User: The target is a DUF7768 domain-containing protein from Helicobacter, possibly just one domain of it: MKTKLVYIASPYTAVFDALGARSDIKAYDKAYSIAKTLSERGVRKVRERNGGKDFFYIPLSPVNIFTQIYGSNPYINREEVMQSCLGVLKNCDEVFVLKSDWTQSSLGIKEEVAFATSLGIPVLWE
The starting minibinder is: GDDDDDDDDDDDDEDELDEEYRAFIAKAEDSFQNGLNSAIKPLLKKAKGKDGDDPPPPPPKVFKEIAKIYTAAVKSFRQMIDDFEEEMEKRQ

Modelled complex:
Amino acid sequence: MKTKLVYIASPYTAVFDALGARSDIKAYDKAYSIAKTLSERGVRKVRERNGGKDFFYIPLSPVNIFTQIYGSNPYINREEVMQSCLGVLKNCDEVFVLKSDWTQSSLGIKEEVAFATSLGIPVLWE
Amino acid sequence: GDDDDDDDDDDDDEDELDEEYRAFIAKAEDSFQNGLNSAIKPLLKKAKGKDGDDPPPPPPKVFKEIAKIYTAAVKSFRQMIDDFEEEMEKRQ
């Protein structure tokens, strides 16, 4: 049996952009809650793959860390977040892209998928 | 009566190795998560901003420190997994 580290690609700043366009401070609390909930769902989806004899899957979600740092603060340093995410991703064996209303429009997920592809790291879409 | 012992011995050996593998990796993941949380927890207090008013100020430069710790923890965890799997291959 071998371990697969699975990078969770889930929407983060895309949720803030989509909700914060209304300039409502309560929208950022909701964006934080959505981003965190989606990240946790991605973690559960990856753990549900376990039970076979070939691989043991371990989810890694950078969004879980960055939501702890920023909370509902909308002034997220996107470039530093992305560089940290790519630093984690290159140590992973797979990328799991979580399905959501914001996944296809997320620039962060597009960058993560492009980086994974450039390294030959498989990308599995939900 | 020993016939009952023969009917699942081969499967039991493979199941025990798989359980040992899963137990080690689960323990390694727990150590990774606990080590990461312990290292960043005091820095998260600094990242919350001084006043906490709305809108809160951007996190301080401690973000870069947390990001560095996180990347290092993941690299260390990857290495621990790789070392264990190399050891398991030697046992074959």
Where do they meet?

Reply: Two binder helices cover a hydrophobic target surface including Leu5, Ile58, Leu60, Ile65, Ile69 and Val88, bordered by charged Arg47, Glu80 and Asp93. Every structure and binding outcome here is computed, not measured. Replaced residues are the binder's, and their partners are the target's. The baseline is the best design so far.

User: The first trial is Phe63→Pro + Tyr70→Arg. Phe63 nestles among target Phe66, Ile69, Tyr70, Glu80 and Val81; binder Tyr70 covers Pro62, Ile65 and Val88. True or false: binding changes very little.

Reply: False; predicted binding deteriorates sharply. No reliable pose emerges. Proline probably disrupts the second helix, while arginine brings charge to a hydrophobic patch.

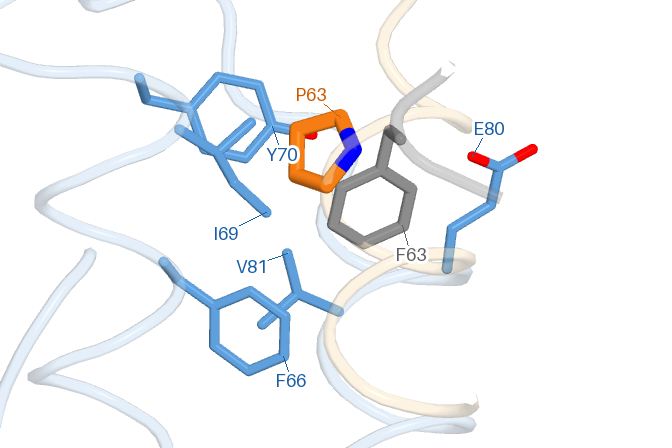
Phe63→Pro overlaid on the earlier pose near target Phe66, Ile69 and Val81, with old side chains gray, new ones orange and target residues blue. Only one of the repeated predictions is pictured each time, with dashes for its possible hydrogen bonds; the text goes by what most predictions agree on, which may be fewer bonds.

User: Tyr21 touches Met1 and Lys2 and hydrogen-bonds to Thr3; Ile66 touches Ile69. Does Tyr21→Trp + Ile66→Asp improve on the baseline?

Reply: No, predicted binding declines steeply. Tryptophan keeps the packing but loses the hydrogen bonds. Aspartate hydrogen-bonds to target Tyr70, yet its charge beside Ile69 may be costly.

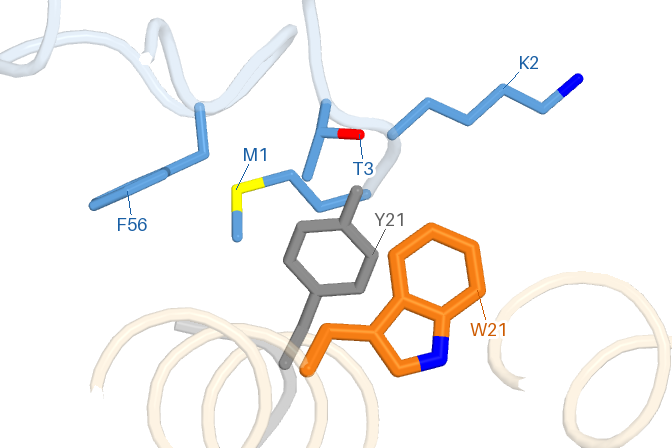
Tyr21→Trp with target Met1, Lys2 and Thr3.

User: Val74 rests on Leu60, Val88 and Asn91; Lys75 sits near the like-charged Lys90. What happens with Val74→Gln + Lys75→Leu?

Reply: Binding probably deteriorates greatly in the model. Leu75 reaches Asn91 and Gln74 hydrogen-bonds to Val88's backbone, but contacts with Ile58 and Asn73 disappear elsewhere. Burying a polar amide may outweigh relieving the repulsion.

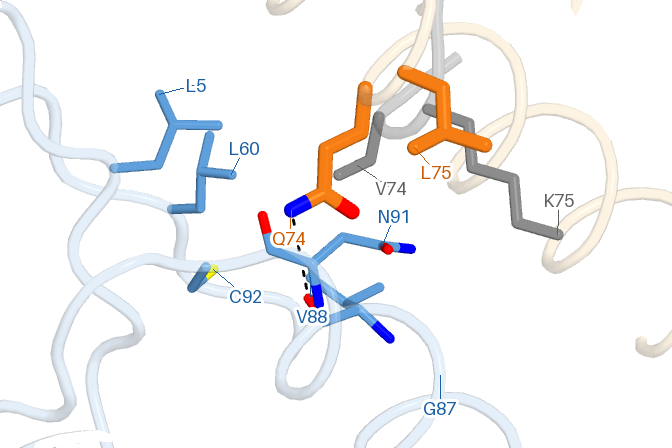
Val74→Gln + Lys75→Leu with target Leu60, Val88 and Asn91.

User: Ala26 has no steady partner, and Lys64 lies against Glu80. Is Ala26→Met + Lys64→Arg an improvement?

Reply: Yes, a predicted improvement, and it becomes the baseline. Met26 packs against Phe56, and Arg64 forms a salt bridge with Glu80. Either the added hydrophobic contact or the charge pairing could be responsible.

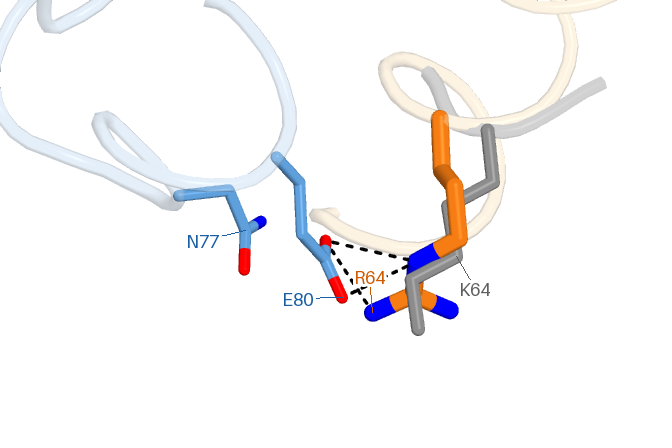
Lys64→Arg with target Asn77 and Glu80.

User: Binder Tyr70 and Val74 together cover Leu60, Pro62, Ile65 and Val88. True or false: Tyr70→Asp + Val74→Pro changes little.

Reply: False; predicted binding is far worse, with no dependable placement. Aspartate likely suits this oily patch poorly, and proline removes a backbone hydrogen bond within the helix.

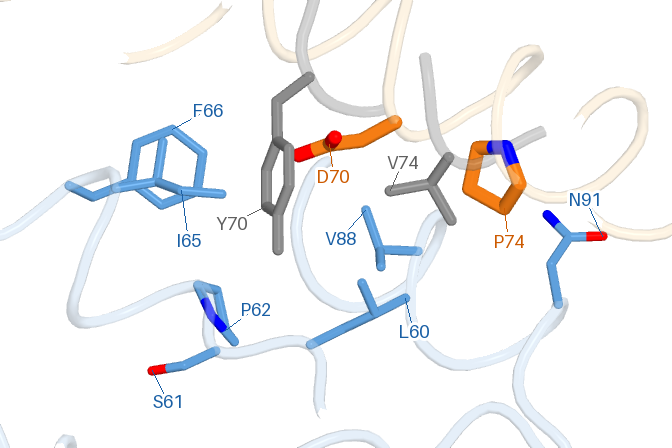
Tyr70→Asp + Val74→Pro with target Leu60, Pro62, Ile65 and Val88.

User: Lys75 grazes Asn91, and Phe77 lies on Leu5 and Ile58. Does Lys75→Asn + Phe77→Asn bind better than the baseline?

Reply: No, predicted binding drops heavily, and the pose becomes uncertain. Asparagine is probably too polar to cover Leu5 and Ile58, and it favors helices poorly at either position.

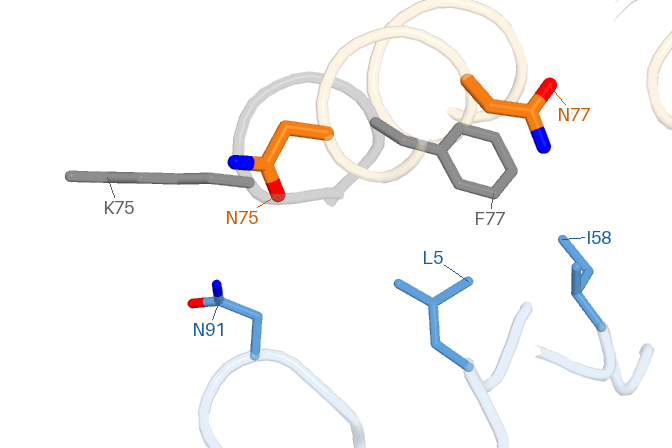
Lys75→Asn + Phe77→Asn with target Leu5, Ile58 and Asn91.

User: What happens with Tyr21→Thr + Phe77→Gly? Those rings meet target Met1 through Thr3, and Leu5 and Ile58, respectively.

Reply: Binding is expected to deteriorate severely. The model cannot place the binder confidently. Threonine has little reach and glycine no side chain, so both patches are presumably left uncovered.

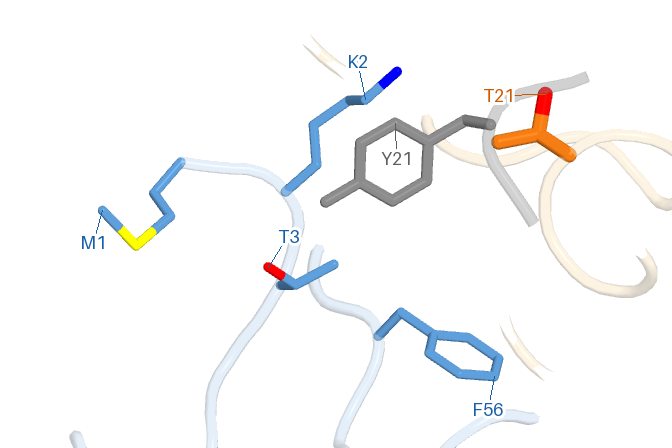
Tyr21→Thr with target Met1, Lys2, Thr3 and Phe56.

User: Phe32 contacts Leu60, and Pro58, in the binder's loop, contacts Ile69. Is Phe32→Tyr + Pro58→Gln an improvement?

Reply: No; predicted binding is about the same, so the baseline stays. Tyr32 still meets Leu60, while Gln58 touches Ile76 instead. Keeping an aromatic ring plausibly preserves the packing.

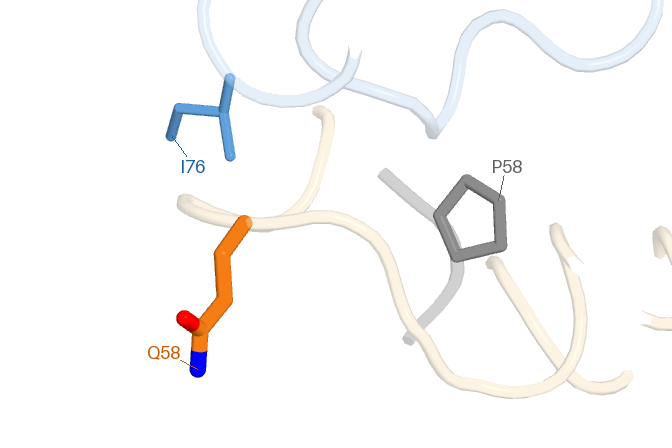
Pro58→Gln by target Ile76, with the old binder overlaid on the new pose.

User: Phe32 covers Leu60, and Leu36 covers Ile65. True or false: Phe32→Met + Leu36→Lys makes little difference.

Reply: False; computed binding deteriorates substantially. Met32 only brushes Leu60 and Ile65, Lys36 finds no steady partner, and binder Tyr21 loses contacts. Thinner hydrophobic coverage is the likely cause.

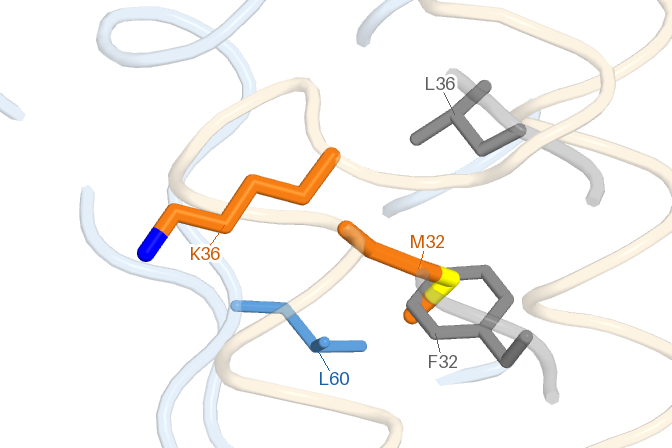
Phe32→Met + Leu36→Lys by target Leu60, with the old binder overlaid on the new pose.

User: Pro55 has no stable contact, and Glu89 forms a salt bridge with Lys2. Does Pro55→Met + Glu89→Tyr improve binding?

Reply: No, predicted binding is on a par, and neither replacement is kept. Met55 skims target Tyr70, and Tyr89 makes no lasting contact. That peripheral salt bridge appears dispensable.

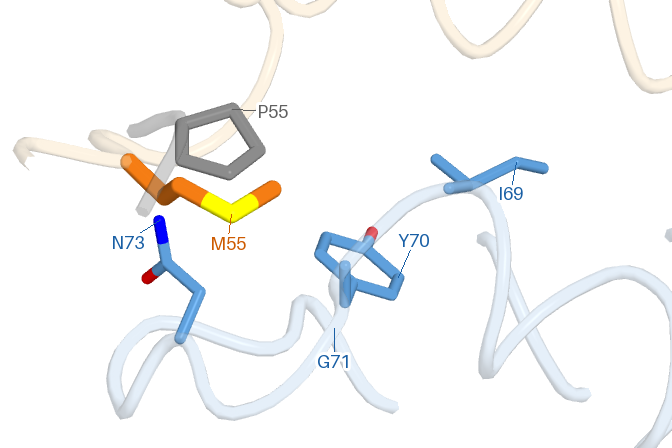
Pro55→Met near target Ile69, Tyr70 and Asn73, with the old binder overlaid on the new pose.

User: Pro57 grazes Asn73, and Phe77 covers Leu5 and Ile58. What happens with Pro57→Tyr + Phe77→Val?

Reply: Binding probably improves in the model, making this the baseline. Tyr57's backbone hydrogen-bonds to Asn73, and Val77 retains Leu5. Binder Asp18 and Tyr21 move from Met1 to Phe56, and binder Arg22 bonds to Asn50's backbone. A smaller but still hydrophobic residue at 77 may let the helices settle differently, though the loop change could matter equally.

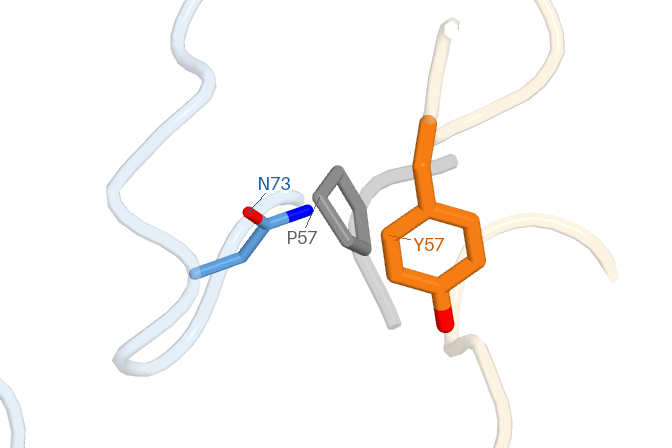
Pro57→Tyr by target Asn73, with the old binder overlaid on the new pose.

User: Glu29 forms a salt bridge with Arg47 and touches Pro59; Phe32 meets Leu60. Is Glu29→Val + Phe32→Ile an improvement?

Reply: No, a large predicted regression. Val29 touches Ile58 but cannot pair with Arg47, Ile32 loses Leu60, and the binder shifts. Both losses plausibly loosen the first helix.

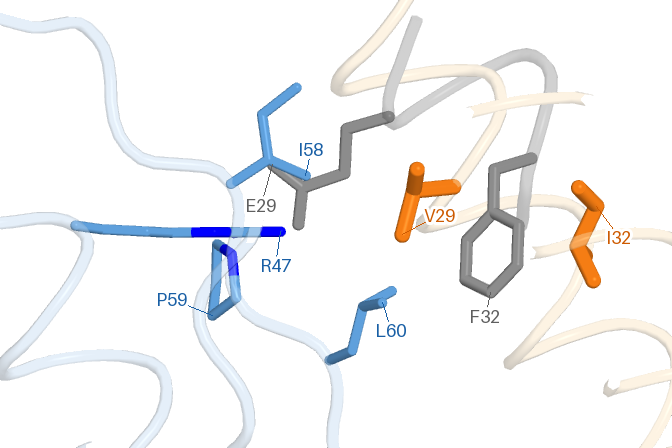
Glu29→Val + Phe32→Ile with target Arg47, Ile58, Pro59 and Leu60.

User: Neither Asn37 nor Pro56 has a steady partner now. True or false: Asn37→Leu + Pro56→Leu changes little.

Reply: False; predicted binding is much weaker. Leu37 brushes Gln68 and Leu56 reaches Tyr28, while binder Leu44 and Pro58 lose Gln68 and Ile69, respectively. The contacts don't clearly explain so large a drop.

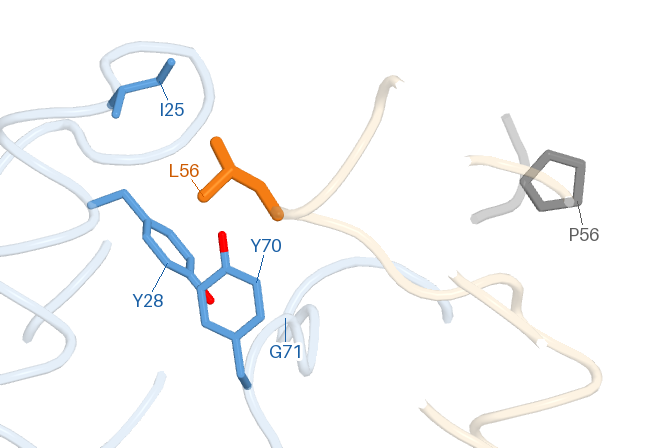
Pro56→Leu near target Ile25, Tyr28 and Tyr70, with the old binder overlaid on the new pose.

User: Glu29 pairs with Arg47, and binder Tyr70 covers Pro62, Ile65 and Val88. Does Glu29→Ala + Tyr70→Phe improve on the baseline?

Reply: No, predicted binding declines sharply, leaving no trustworthy pose. Alanine cannot form the salt bridge, and phenylalanine lacks tyrosine's hydroxyl; either loss could contribute.

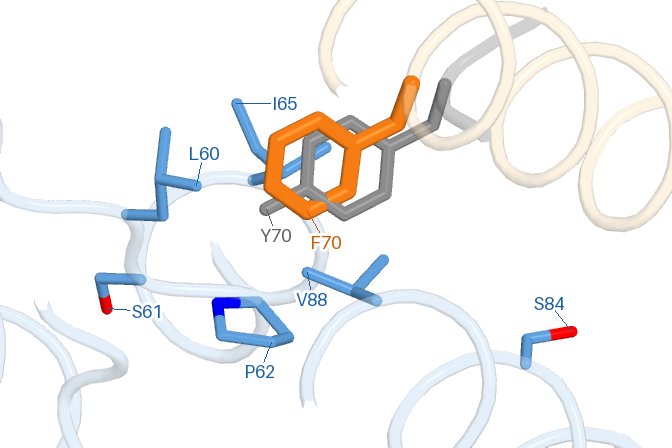
Tyr70→Phe with target Pro62, Ile65, Ser84 and Val88.

User: Pro56 lacks a steady contact, while Arg78 bonds to Asn91's backbone and pairs with Asp93. What happens with Pro56→Leu + Arg78→Lys?

Reply: Binding is expected to deteriorate greatly. Leu56 has no stable partner, and Lys78 touches Leu5 but loses both polar interactions. Arginine's branched tip may be needed, although Pro56→Leu also appears in an earlier setback and could be altering the loop.

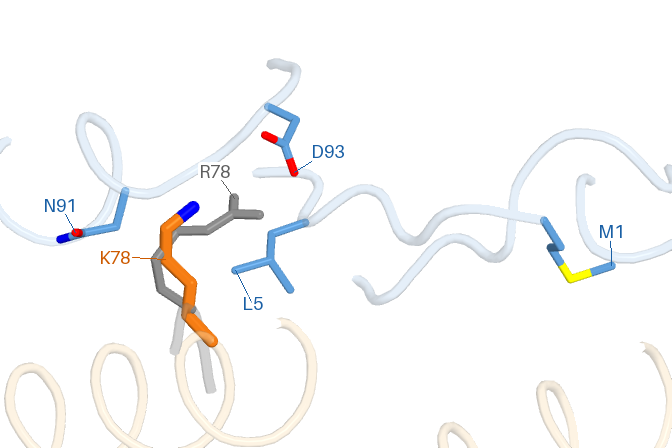
Arg78→Lys with target Leu5, Asn91 and Asp93.

User: Binder Tyr70 sits on Pro62, Ile65 and Val88, and Arg78 holds Asn91 and Asp93. Is Tyr70→Leu + Arg78→Asn an improvement?

Reply: No, a major predicted regression, without a credible pose. Leucine probably fills less of the patch, and asparagine is short and uncharged, a poor match for Asp93.

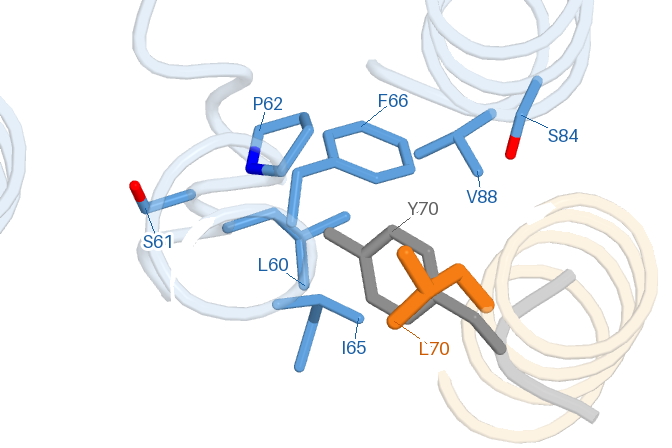
Tyr70→Leu overlaid on the earlier pose near target Pro62, Ile65 and Val88.

User: Which design is best overall?

Reply: The one carrying Ala26→Met + Pro57→Tyr + Lys64→Arg + Phe77→Val. It is predicted to bind far better than the start, with a confidently modelled interface.
Its sequence is: GDDDDDDDDDDDDEDELDEEYRAFIMKAEDSFQNGLNSAIKPLLKKAKGKDGDDPPYPPPKVFREIAKIYTAAVKSVRQMIDDFEEEMEKRQ

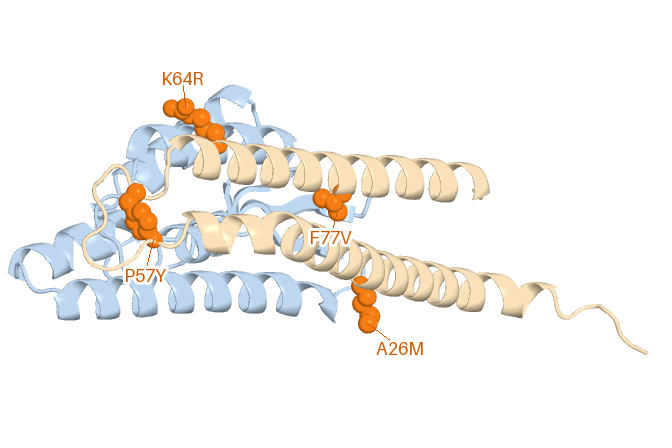
The final complex, with the target pale blue, the binder pale orange and side chains that differ from the start as orange spheres.

User: What does this target want from a binder?

Reply: The predictions favor a hydrophobic core: binder Phe63 against target Phe66, Ile69 and Val81, binder Tyr70 over Pro62 and Ile65, and Val74 on Leu60 and Val88. They also favor an aromatic at 32 for Leu60, Leu36 for Ile65, Tyr21 near Lys2 and Phe56, and a hydrophobic residue at 77 for Leu5, where valine suffices.

Around that core, they favor complementary charges: binder Glu29 for Arg47, Arg64 for Glu80 and Arg78 for Asp93. Binder positions 55, 58 and 89 appear more tolerant.

They disfavor proline within the second helix, polar or charged residues in the core, and leucine at 56. Every variant replacing binder Tyr70 fares badly too, but all replacements come in pairs, so each individual preference remains an inference.